User: What is the target, and where is the site?

Advisor: It is a MarR family DNA-binding transcriptional regulator from Actinomycetes. The site combines arginine-rich helices, a loop and some nonpolar side chains.

User: Here are the sequences.

Target: MDDVDAWVVADELMTVIAALRRTVRRSLRAELPTPDLRGAHVELLRVVEQQPGISVTAAALQLRMAANSVSTLVNQLARVGLLRRETDPADRRAIRLHLTDTAAHRLATWRRARTGLVGDALAELSAVDQQAVAGALRGLHALVDALEGGGADDRADGRAVQGSAARVRRPDRGRRG

Starting minibinder: GKSLAELQAEYLVVFIKYMEIENKVEDMEEDMGPEAEDDPEYQRLKKELKKLQKELDELSDQIDEAKAAEAQ

Predicted structure:
Amino acid sequence: MDDVDAWVVADELMTVIAALRRTVRRSLRAELPTPDLRGAHVELLRVVEQQPGISVTAAALQLRMAANSVSTLVNQLARVGLLRRETDPADRRAIRLHLTDTAAHRLATWRRARTGLVGDALAELSAVDQQAVAGALRGLHALVDALEGGGADDRADGRAVQGSAARVRRPDRGRRG
Amino acid sequence: GKSLAELQAEYLVVFIKYMEIENKVEDMEEDMGPEAEDDPEYQRLKKELKKLQKELDELSDQIDEAKAAEAQ
């Protein structure tokens, strides 16, 4: 079938993802006593988990947030023992961020519980549906990469971006790294 | 006045409550969509979040003051 409507697929995809995320969150909340960290707080913790020692400025760029907004989140998370700040001796304006052991444990606990819940549910699906979900993962990763690499490109003809595959989004195209 | 340890413990309690209310607000937004804005309970929870944020800001200032006093 070669007439897939990308906009119809995108709408259904986002609807299903939202439903999946909501259902998983509700089930985990019933199983785990601590409130889920959500929104910008959890996103900042995940960025620091993946890039220990990241600066506030670099985290802000990655999160697409103003640096002062990230500083507010850092302060809150540090006060509750989830982040630790370290001043860079070579540049006192640079604050390097690290997870505390508490935060790392909390993130790992939720990740393990989430993986167990979804894994058990996947195992109960038909073999065809299990294969369909597994087979989609590569495409979903590629979609995420396209969305991240497709940030605003001031040299692109962005006004015709839907279906405008001829448009080159970034002049420097250096996103392969 | 309250000790640094008491302020830090209070901050944690308020922060946990803030996260719990925020979770309820997000659940309502997911369930009701844009019509959540007209729901009286949603409006009450949003007001509570503003109150808790202000409380966190005040505790943050008090913690900073207590740390400065202990450093002297």
């Amino acid at each position: 079938m070669d007439d897939v409507d990308a906009w119809v697929v995108a709408d259904e995809l986002m609807t299903v993802i939202a439903a999946l995320r909501r259902t998983v969150r509700r089930s985990l909340r019933a199983e785990l006593p601590t409130p889920d960290l959500r929104g910008a707080h959890v996103e900042l913790l995940r960025v620091v988990e993946q890039q220990p020692g990241i600066s506030v400025t670099a985290a802000a760029l990655q999160l697409r947030m103003a640096a002062n907004s990230v500083s507010t989140l850092v302060n809150q998370l540090a006060r509750v023992g989830l982040l630790r700040r370290e001043t860079d001796p070579a540049d006192r304006r640079a604050i390097r961020l690290h997870l505390t052991d508490t935060a790392a444990h909390r993130l790992a606990t939720w990740r393990r519980a989430r993986t167990g819940l979804v894994g058990d549910a996947l195992a109960e699906l038909s073999a065809v549906d299990q294969q369909a979900v597994a087979g989609a993962l590569r495409g979903l990763h590629a979609l995420v990469d396209a969305l991240e690499g497709g940030g605003a490109d001031d040299r692109a003809d962005g006004r015709a971006v839907q279906g405008s595959a001829a448009r080159v989004r970034r002049p420097d195209r250096g996103r392969r790294g | 006045g309250k000790s640094l340890a008491e302020l830090q413990a209070e901050y944690l309690v308020v922060f946990i409550k803030y996260m719990e209310i925020e979770n309820k607000v997000e659940d309502m937004e997911e369930d009701m969509g844009p019509e959540a804005e007209d729901d009286p309970e949603y409006q009450r929870l949003k007001k509570e979040l503003k109150k808790l944020q202000k409380e966190l800001d005040e505790l943050s200032d008090q913690i900073d003051e207590a740390k400065a006093a202990e450093a002297q």

How should I read the trials?

Advisor: All structures and binding effects here are computed, and none is measured. Mutations are in the binder, whose helices 1 and 3 face the site; the residues they contact are the target's. Each trial is compared with the reference, the best design so far.

User: The first trial changes glutamate 22 to serine and glutamate 55 to arginine. Neither glutamate has a steady target contact. What happens?

Advisor: The design comes out ahead in the prediction and becomes the reference. Neither replacement makes steady contact either. The binder's Asp31 gains a salt bridge with Arg26, so any benefit seems indirect.

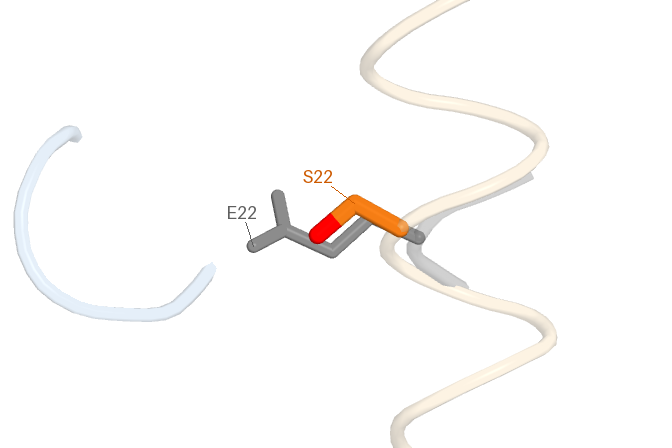
Glutamate 22 to serine, with old side chain gray and new orange; target residues, blue in close-ups, are too distant to appear. Here and below, any dashes link polar atoms that lie close in one sampled model; some don't hold up in repeat predictions, and the text doesn't count them.

User: What about leucine 12 to isoleucine and isoleucine 16 to asparagine? The originals rest against Val80 and Pro35, respectively.

Advisor: Predicted affinity is about unchanged, so the reference stays. Both contacts persist, suggesting these positions tolerate some variation.

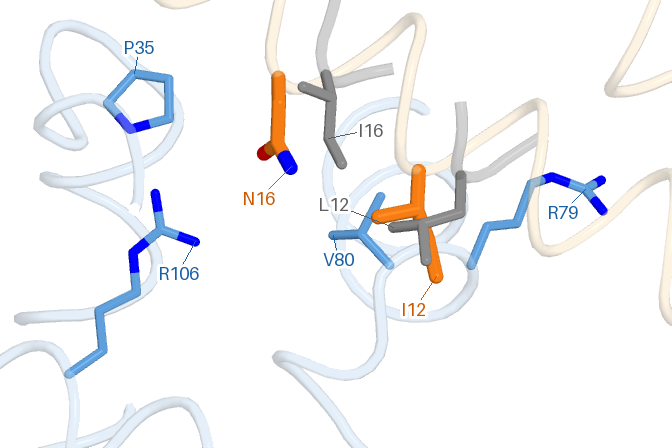
Leucine 12 to isoleucine and isoleucine 16 to asparagine, near Val80 and Pro35.

User: Next come phenylalanine 15 to alanine and tyrosine 18 to isoleucine. Phe15 nestles against Leu37, His41 and Val80, while Tyr18 grazes His41.

Advisor: Binding is far less likely, by the model, which cannot place this binder reliably. Removing the phenyl ring probably leaves a nonpolar patch unfilled, though both mutations may contribute.

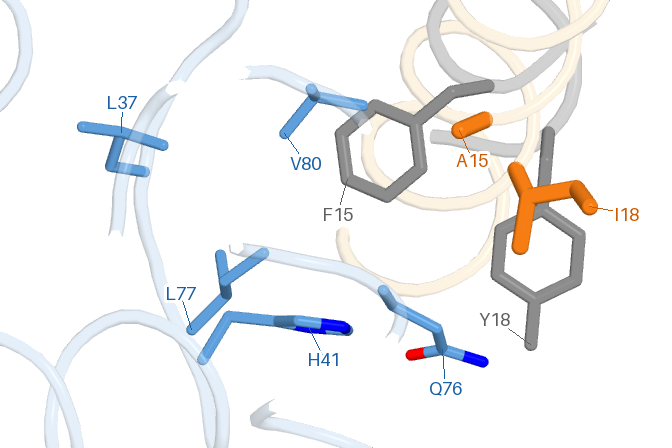
Phenylalanine 15 to alanine and tyrosine 18 to isoleucine, near Leu37, His41 and Val80.

User: And leucine 12 to lysine, lysine 54 to alanine and serine 60 to alanine? Leu12 touches Val80, Lys54 has no steady partner, and Ser60 hydrogen-bonds to Arg79.

Advisor: The prediction is roughly level, and nothing is kept. Lys12 still meets Val80, presumably through its hydrocarbon stem. Ala60 touches Arg79 without the hydrogen bonds, which therefore look dispensable.

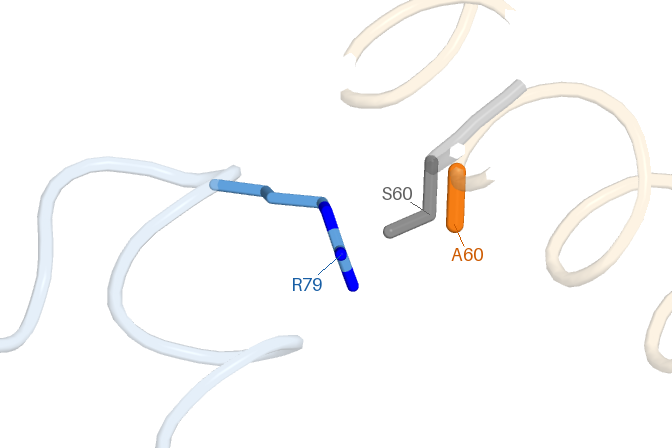
Serine 60 to alanine, beside Arg79.

User: Consider glutamate 30 to aspartate, serine 60 to threonine and aspartate 64 to glutamate. Glu30 forms a salt bridge with Arg25; the other two engage Arg79.

Advisor: Together they are expected to hurt. Asp30 shifts to Arg21 and Arg22, Thr60 lacks serine's hydrogen bonds, and Glu64 keeps the Arg79 salt bridge. Altered reach of the acids may matter, but no single cause stands out.

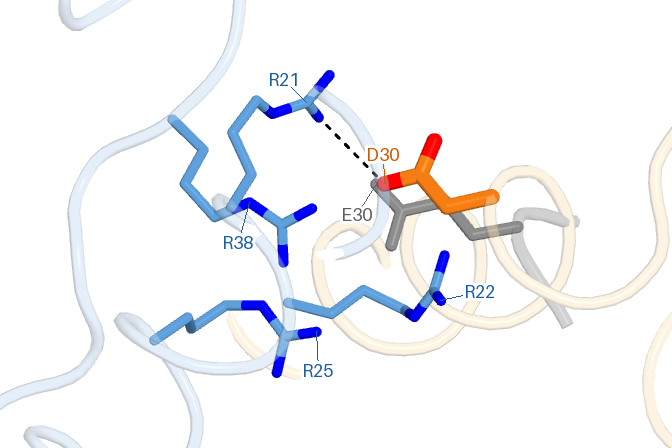
Glutamate 30 to aspartate, among Arg21, Arg22, Arg25 and Arg38.

User: How about asparagine 23 to aspartate, leucine 56 to phenylalanine and isoleucine 63 to leucine? Asn23 hydrogen-bonds to Arg38 and the Asp36 backbone, Leu56 brushes Gln76, and Ile63 leans on Arg79.

Advisor: That gives a poorer predicted binder. Phe56 and Leu63 keep similar contacts. Asp23 gains salt bridges with Arg29 and Arg38 but loses the backbone bond, perhaps because it lacks asparagine's hydrogen-donating amide.

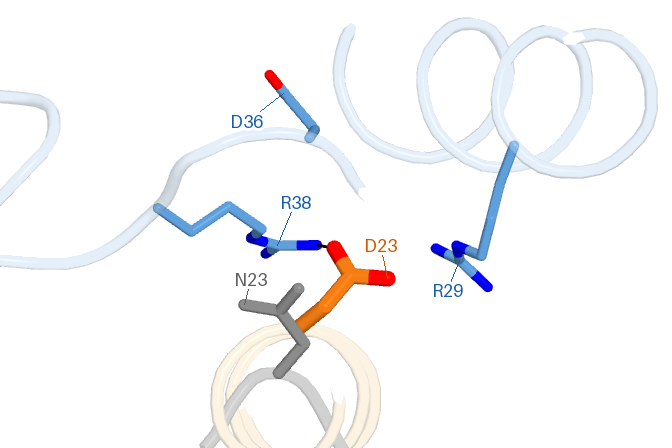
Asparagine 23 to aspartate, near Arg29, Asp36 and Arg38.

User: Now take tyrosine 11 to tryptophan, methionine 19 to alanine and glutamate 26 to alanine. Tyr11 lies against Arg79 and Val80, Met19 meets Leu37, and Glu26 pairs with Arg38.

Advisor: These are expected to reduce affinity sharply, and no dependable bound arrangement emerges. Tryptophan might crowd its neighbors, while the alanines remove nonpolar bulk and a charge; the effects cannot be separated.

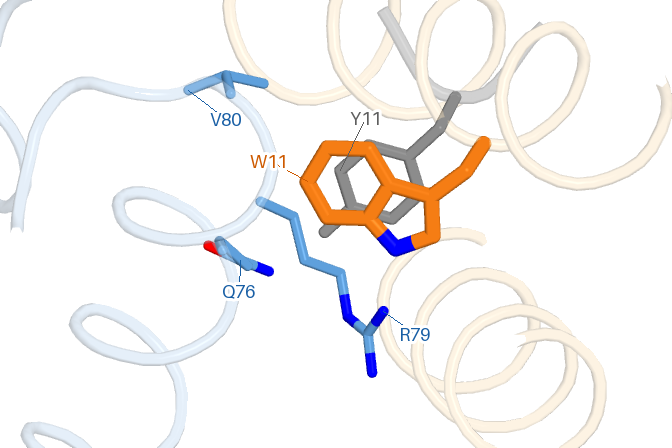
Tyrosine 11 to tryptophan, near Gln76, Arg79 and Val80.

User: What of tyrosine 18 to methionine, glutamate 26 to aspartate and serine 60 to aspartate? The originals skim His41, pair with Arg38 and hydrogen-bond to Arg79, respectively.

Advisor: This is a better predicted binder, and all three carry forward. Met18 and Asp26 make only glancing contacts, but Asp60 hydrogen-bonds to Asn75 and forms a salt bridge with Arg79. A short acid plausibly suits that pair, although its contribution is not isolated.

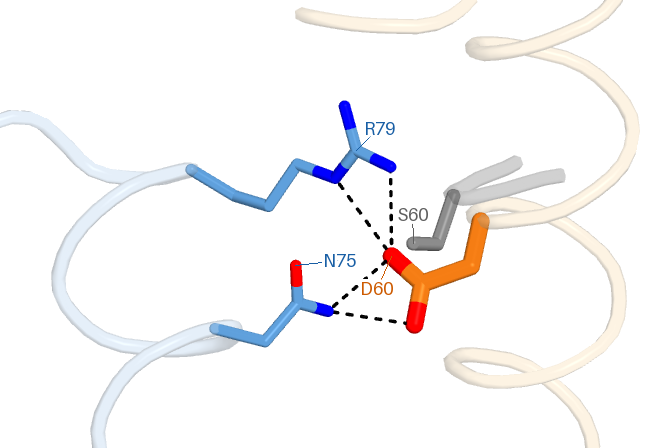
Serine 60 to aspartate, beside Asn75 and Arg79.

User: Then methionine 19 to histidine, isoleucine 63 to valine and aspartate 64 to glutamate? Met19 contacts Leu37 and His41; the others meet Arg79.

Advisor: The design falls behind in the prediction. Those contacts survive, but the binder's Asp27 loses its Arg38 salt bridge. Polar histidine may suit Leu37 less well, and valine offers Arg79 less surface.

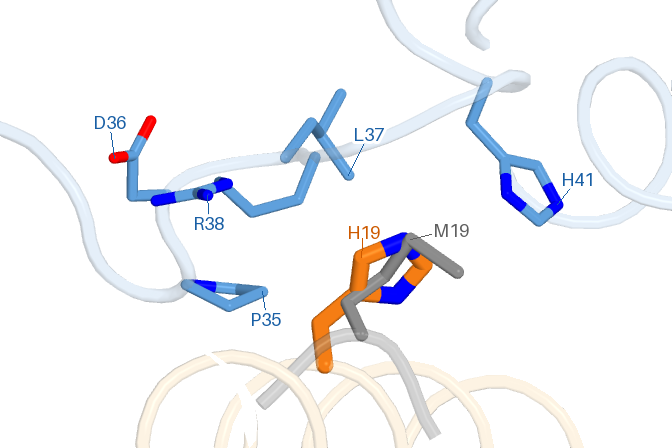
Methionine 19 to histidine, near Leu37 and His41.

User: Suppose we change asparagine 23 to tyrosine, glutamate 29 to glutamine and aspartate 31 to tyrosine. Asn23 bonds to the Asp36 backbone, Glu29 has no steady partner, and Asp31 pairs with Arg22.

Advisor: The model makes binding much less likely. Tyr23 reaches Arg29 and Arg38 but drops the Asp36 bond, while Gln29 and Tyr31 hold no steady contact. Shedding two acids probably also weakens attraction to this positive surface.

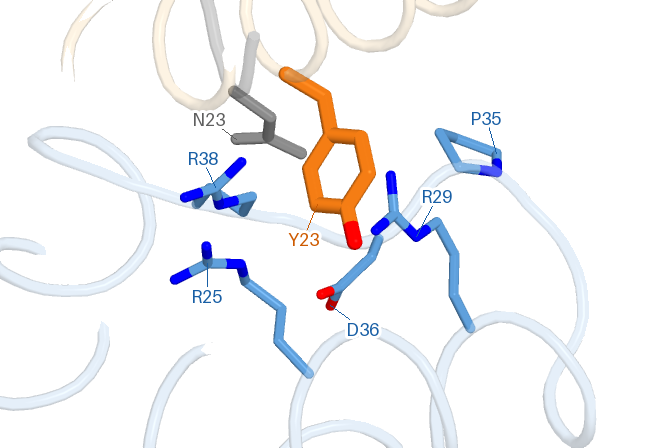
Asparagine 23 to tyrosine, near Arg29, Asp36 and Arg38.

User: What about isoleucine 16 to asparagine, methionine 19 to isoleucine and lysine 24 to aspartate? Ile16 touches Pro35, Met19 meets Leu37 and His41, and Lys24 lacks steady contacts.

Advisor: The combination is expected to enhance affinity and becomes the reference. Asn16 adds a hydrogen bond to Arg106, Ile19 adds contact with Pro35, and Asp24 forms salt bridges with Arg25 and Arg29. Asn16 brought no evident gain earlier, so charge reversal and closer nonpolar fit may matter more.

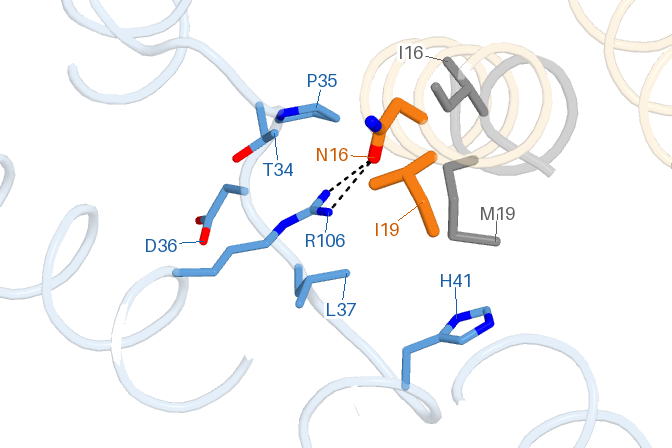
Methionine 19 to isoleucine and isoleucine 16 to asparagine, near Pro35, Leu37, His41 and Arg106.

User: And glutamine 53 to asparagine, lysine 67 to glutamate and glutamate 70 to alanine? Only Lys67 has a steady neighbor, the similarly charged Arg79.

Advisor: Little changes in the prediction, so the reference stands. Glu67 forms a salt bridge with Arg79, and the others remain unengaged. Perhaps the binder's Asp60 and Asp64 already satisfy that arginine.

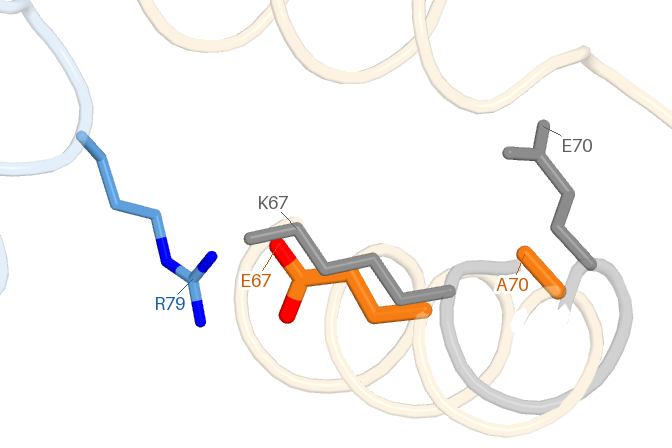
Lysine 67 to glutamate and glutamate 70 to alanine, with Arg79.

User: Next are asparagine 16 to leucine, methionine 18 to threonine and aspartate 31 to tryptophan. Asn16 contacts Pro35 and Arg106, Met18 grazes His41 and Gln76, and Asp31 pairs with Arg22.

Advisor: They are expected to hurt badly. Thr18 has no steady contact. Leu16 and Trp31 still touch Pro35 and Arg22, but the Arg106 hydrogen bond and Arg22 salt bridge vanish, losses that nonpolar bulk apparently cannot offset.

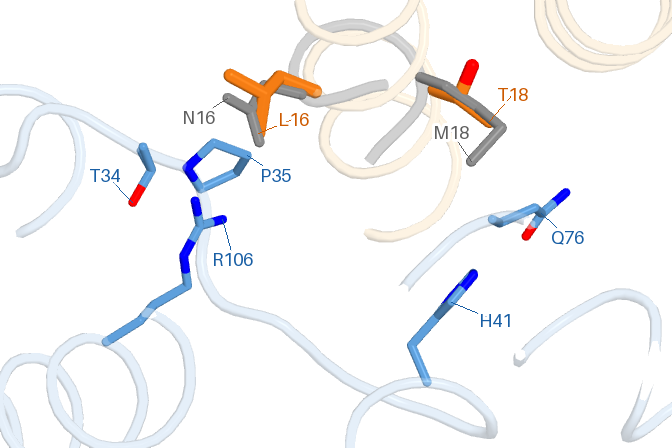
Asparagine 16 to leucine and methionine 18 to threonine, near Pro35, His41, Gln76 and Arg106.

User: What if leucine 12 to isoleucine accompanies lysine 67 to glutamate? Leu12 touches Val80, and Lys67 sits near Arg79.

Advisor: Predicted binding is about the same, and neither is kept. Ile12 retains Val80, while Glu67 only skims Arg79. Both positions again look permissive.

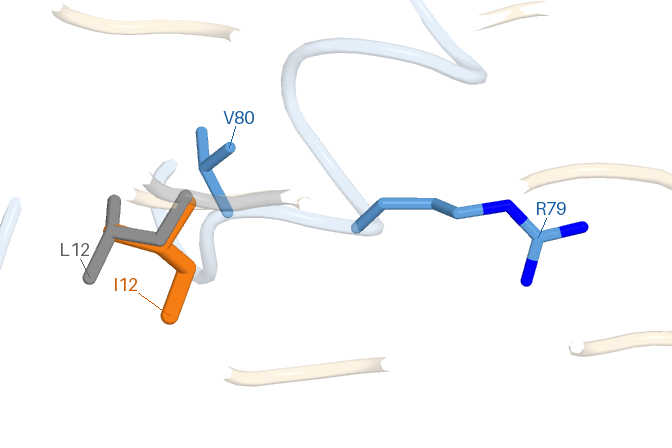
Leucine 12 to isoleucine, near Arg79 and Val80.

User: Take asparagine 16 to threonine, asparagine 23 to aspartate and aspartate 60 to glycine. The originals hydrogen-bond to Arg106, the Asp36 backbone and Asn75, respectively; Asp60 also pairs with Arg79.

Advisor: This comes out far behind in the prediction. All those bonds disappear, although Asp23 forms salt bridges with Arg25 and Arg38. Added charge seemingly cannot replace them, and glycine may also loosen helix 3.

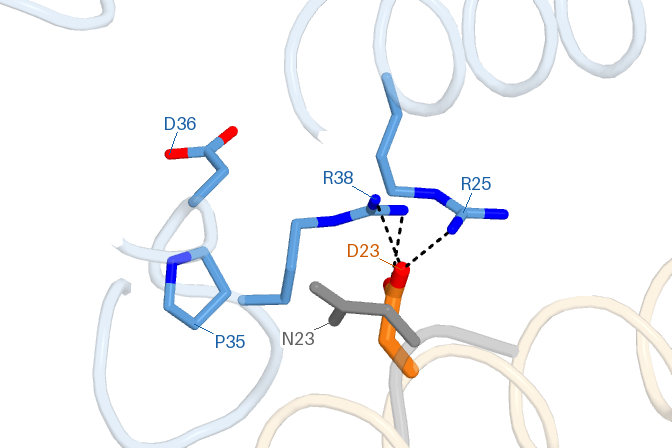
Asparagine 23 to aspartate, near Arg25, Asp36 and Arg38.

User: How about phenylalanine 15 to leucine, asparagine 16 to aspartate and isoleucine 63 to leucine? Phe15 spans Leu37, His41, Gln76 and Val80, Asn16 contacts Pro35 and Arg106, and Ile63 meets Arg79.

Advisor: The result is a much poorer predicted binder. Asp16 pairs with Arg106 and Leu63 retains Arg79, but Leu15 no longer reaches Leu37 or His41. As with alanine, the smaller side chain probably underfills the patch.

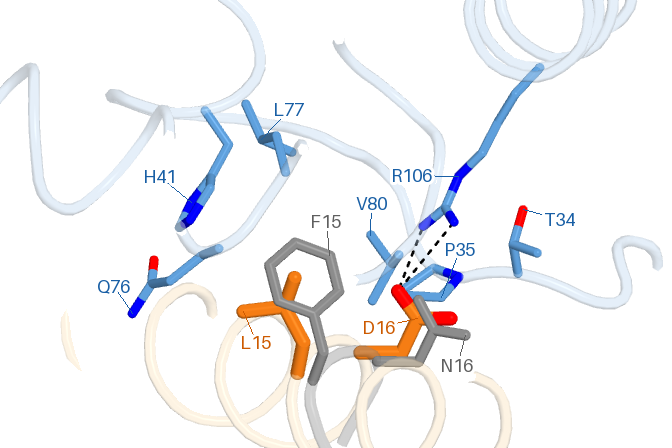
Phenylalanine 15 to leucine and asparagine 16 to aspartate, near Pro35, His41, Val80 and Arg106.

User: And asparagine 23 to lysine, aspartate 27 to methionine and aspartate 64 to glutamate? Asn23 bonds to the Asp36 backbone, Asp27 pairs with Arg25 and Arg38, and Asp64 with Arg79.

Advisor: Affinity is expected to drop steeply. Glu64 keeps its salt bridge, but Met27 loses both and Lys23 sits near positive Arg29. The binder's Asn16 and Ile19 also leave Pro35, suggesting that repulsion and lost anchors displace helix 1.

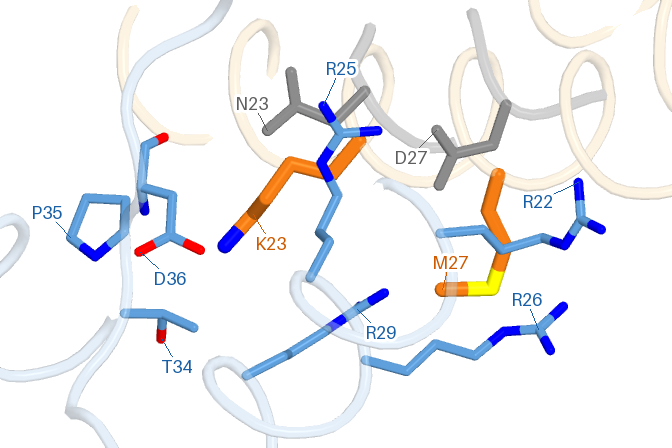
Asparagine 23 to lysine and aspartate 27 to methionine, near Arg25, Arg29 and Asp36.

User: Which design is best overall?

Advisor: The one from the eleventh trial, which also inherits the mutations of the first and eighth. It is a far better predicted binder than the start, with a confidently modelled interface.

Its sequence: GKSLAELQAEYLVVFNKMIEISNDVDDMEEDMGPEAEDDPEYQRLKKELKKLQKRLDELDDQIDEAKAAEAQ

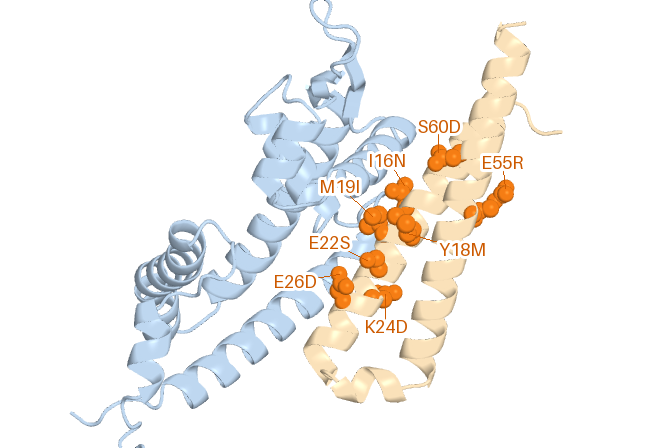
The final complex, target pale blue and binder pale orange, with side chains differing from the start as orange spheres.

User: So what does this target want from a binder?

Advisor: Mutations came in groups, so individual roles are inferred. The predictions favor a nonpolar center, with the binder's Phe15 and Ile19 covering the target's Pro35, Leu37 and His41, and Tyr11 against Arg79 and Val80. They favor small amides nearby: Asn16 for Arg106 and Asn23 for the Asp36 backbone.

Acids suit both flanks. The binder's Asp24, Asp27, Glu30 and Asp31 face the arginine cluster, while Asp60 and Asp64 engage Arg79 alongside Ile63. Binder positions 12 and 67 appear tolerant. The predictions argue against shrinking Phe15, replacing Asn23 even with an acid, or trading arginine-facing acids for bulky neutral side chains.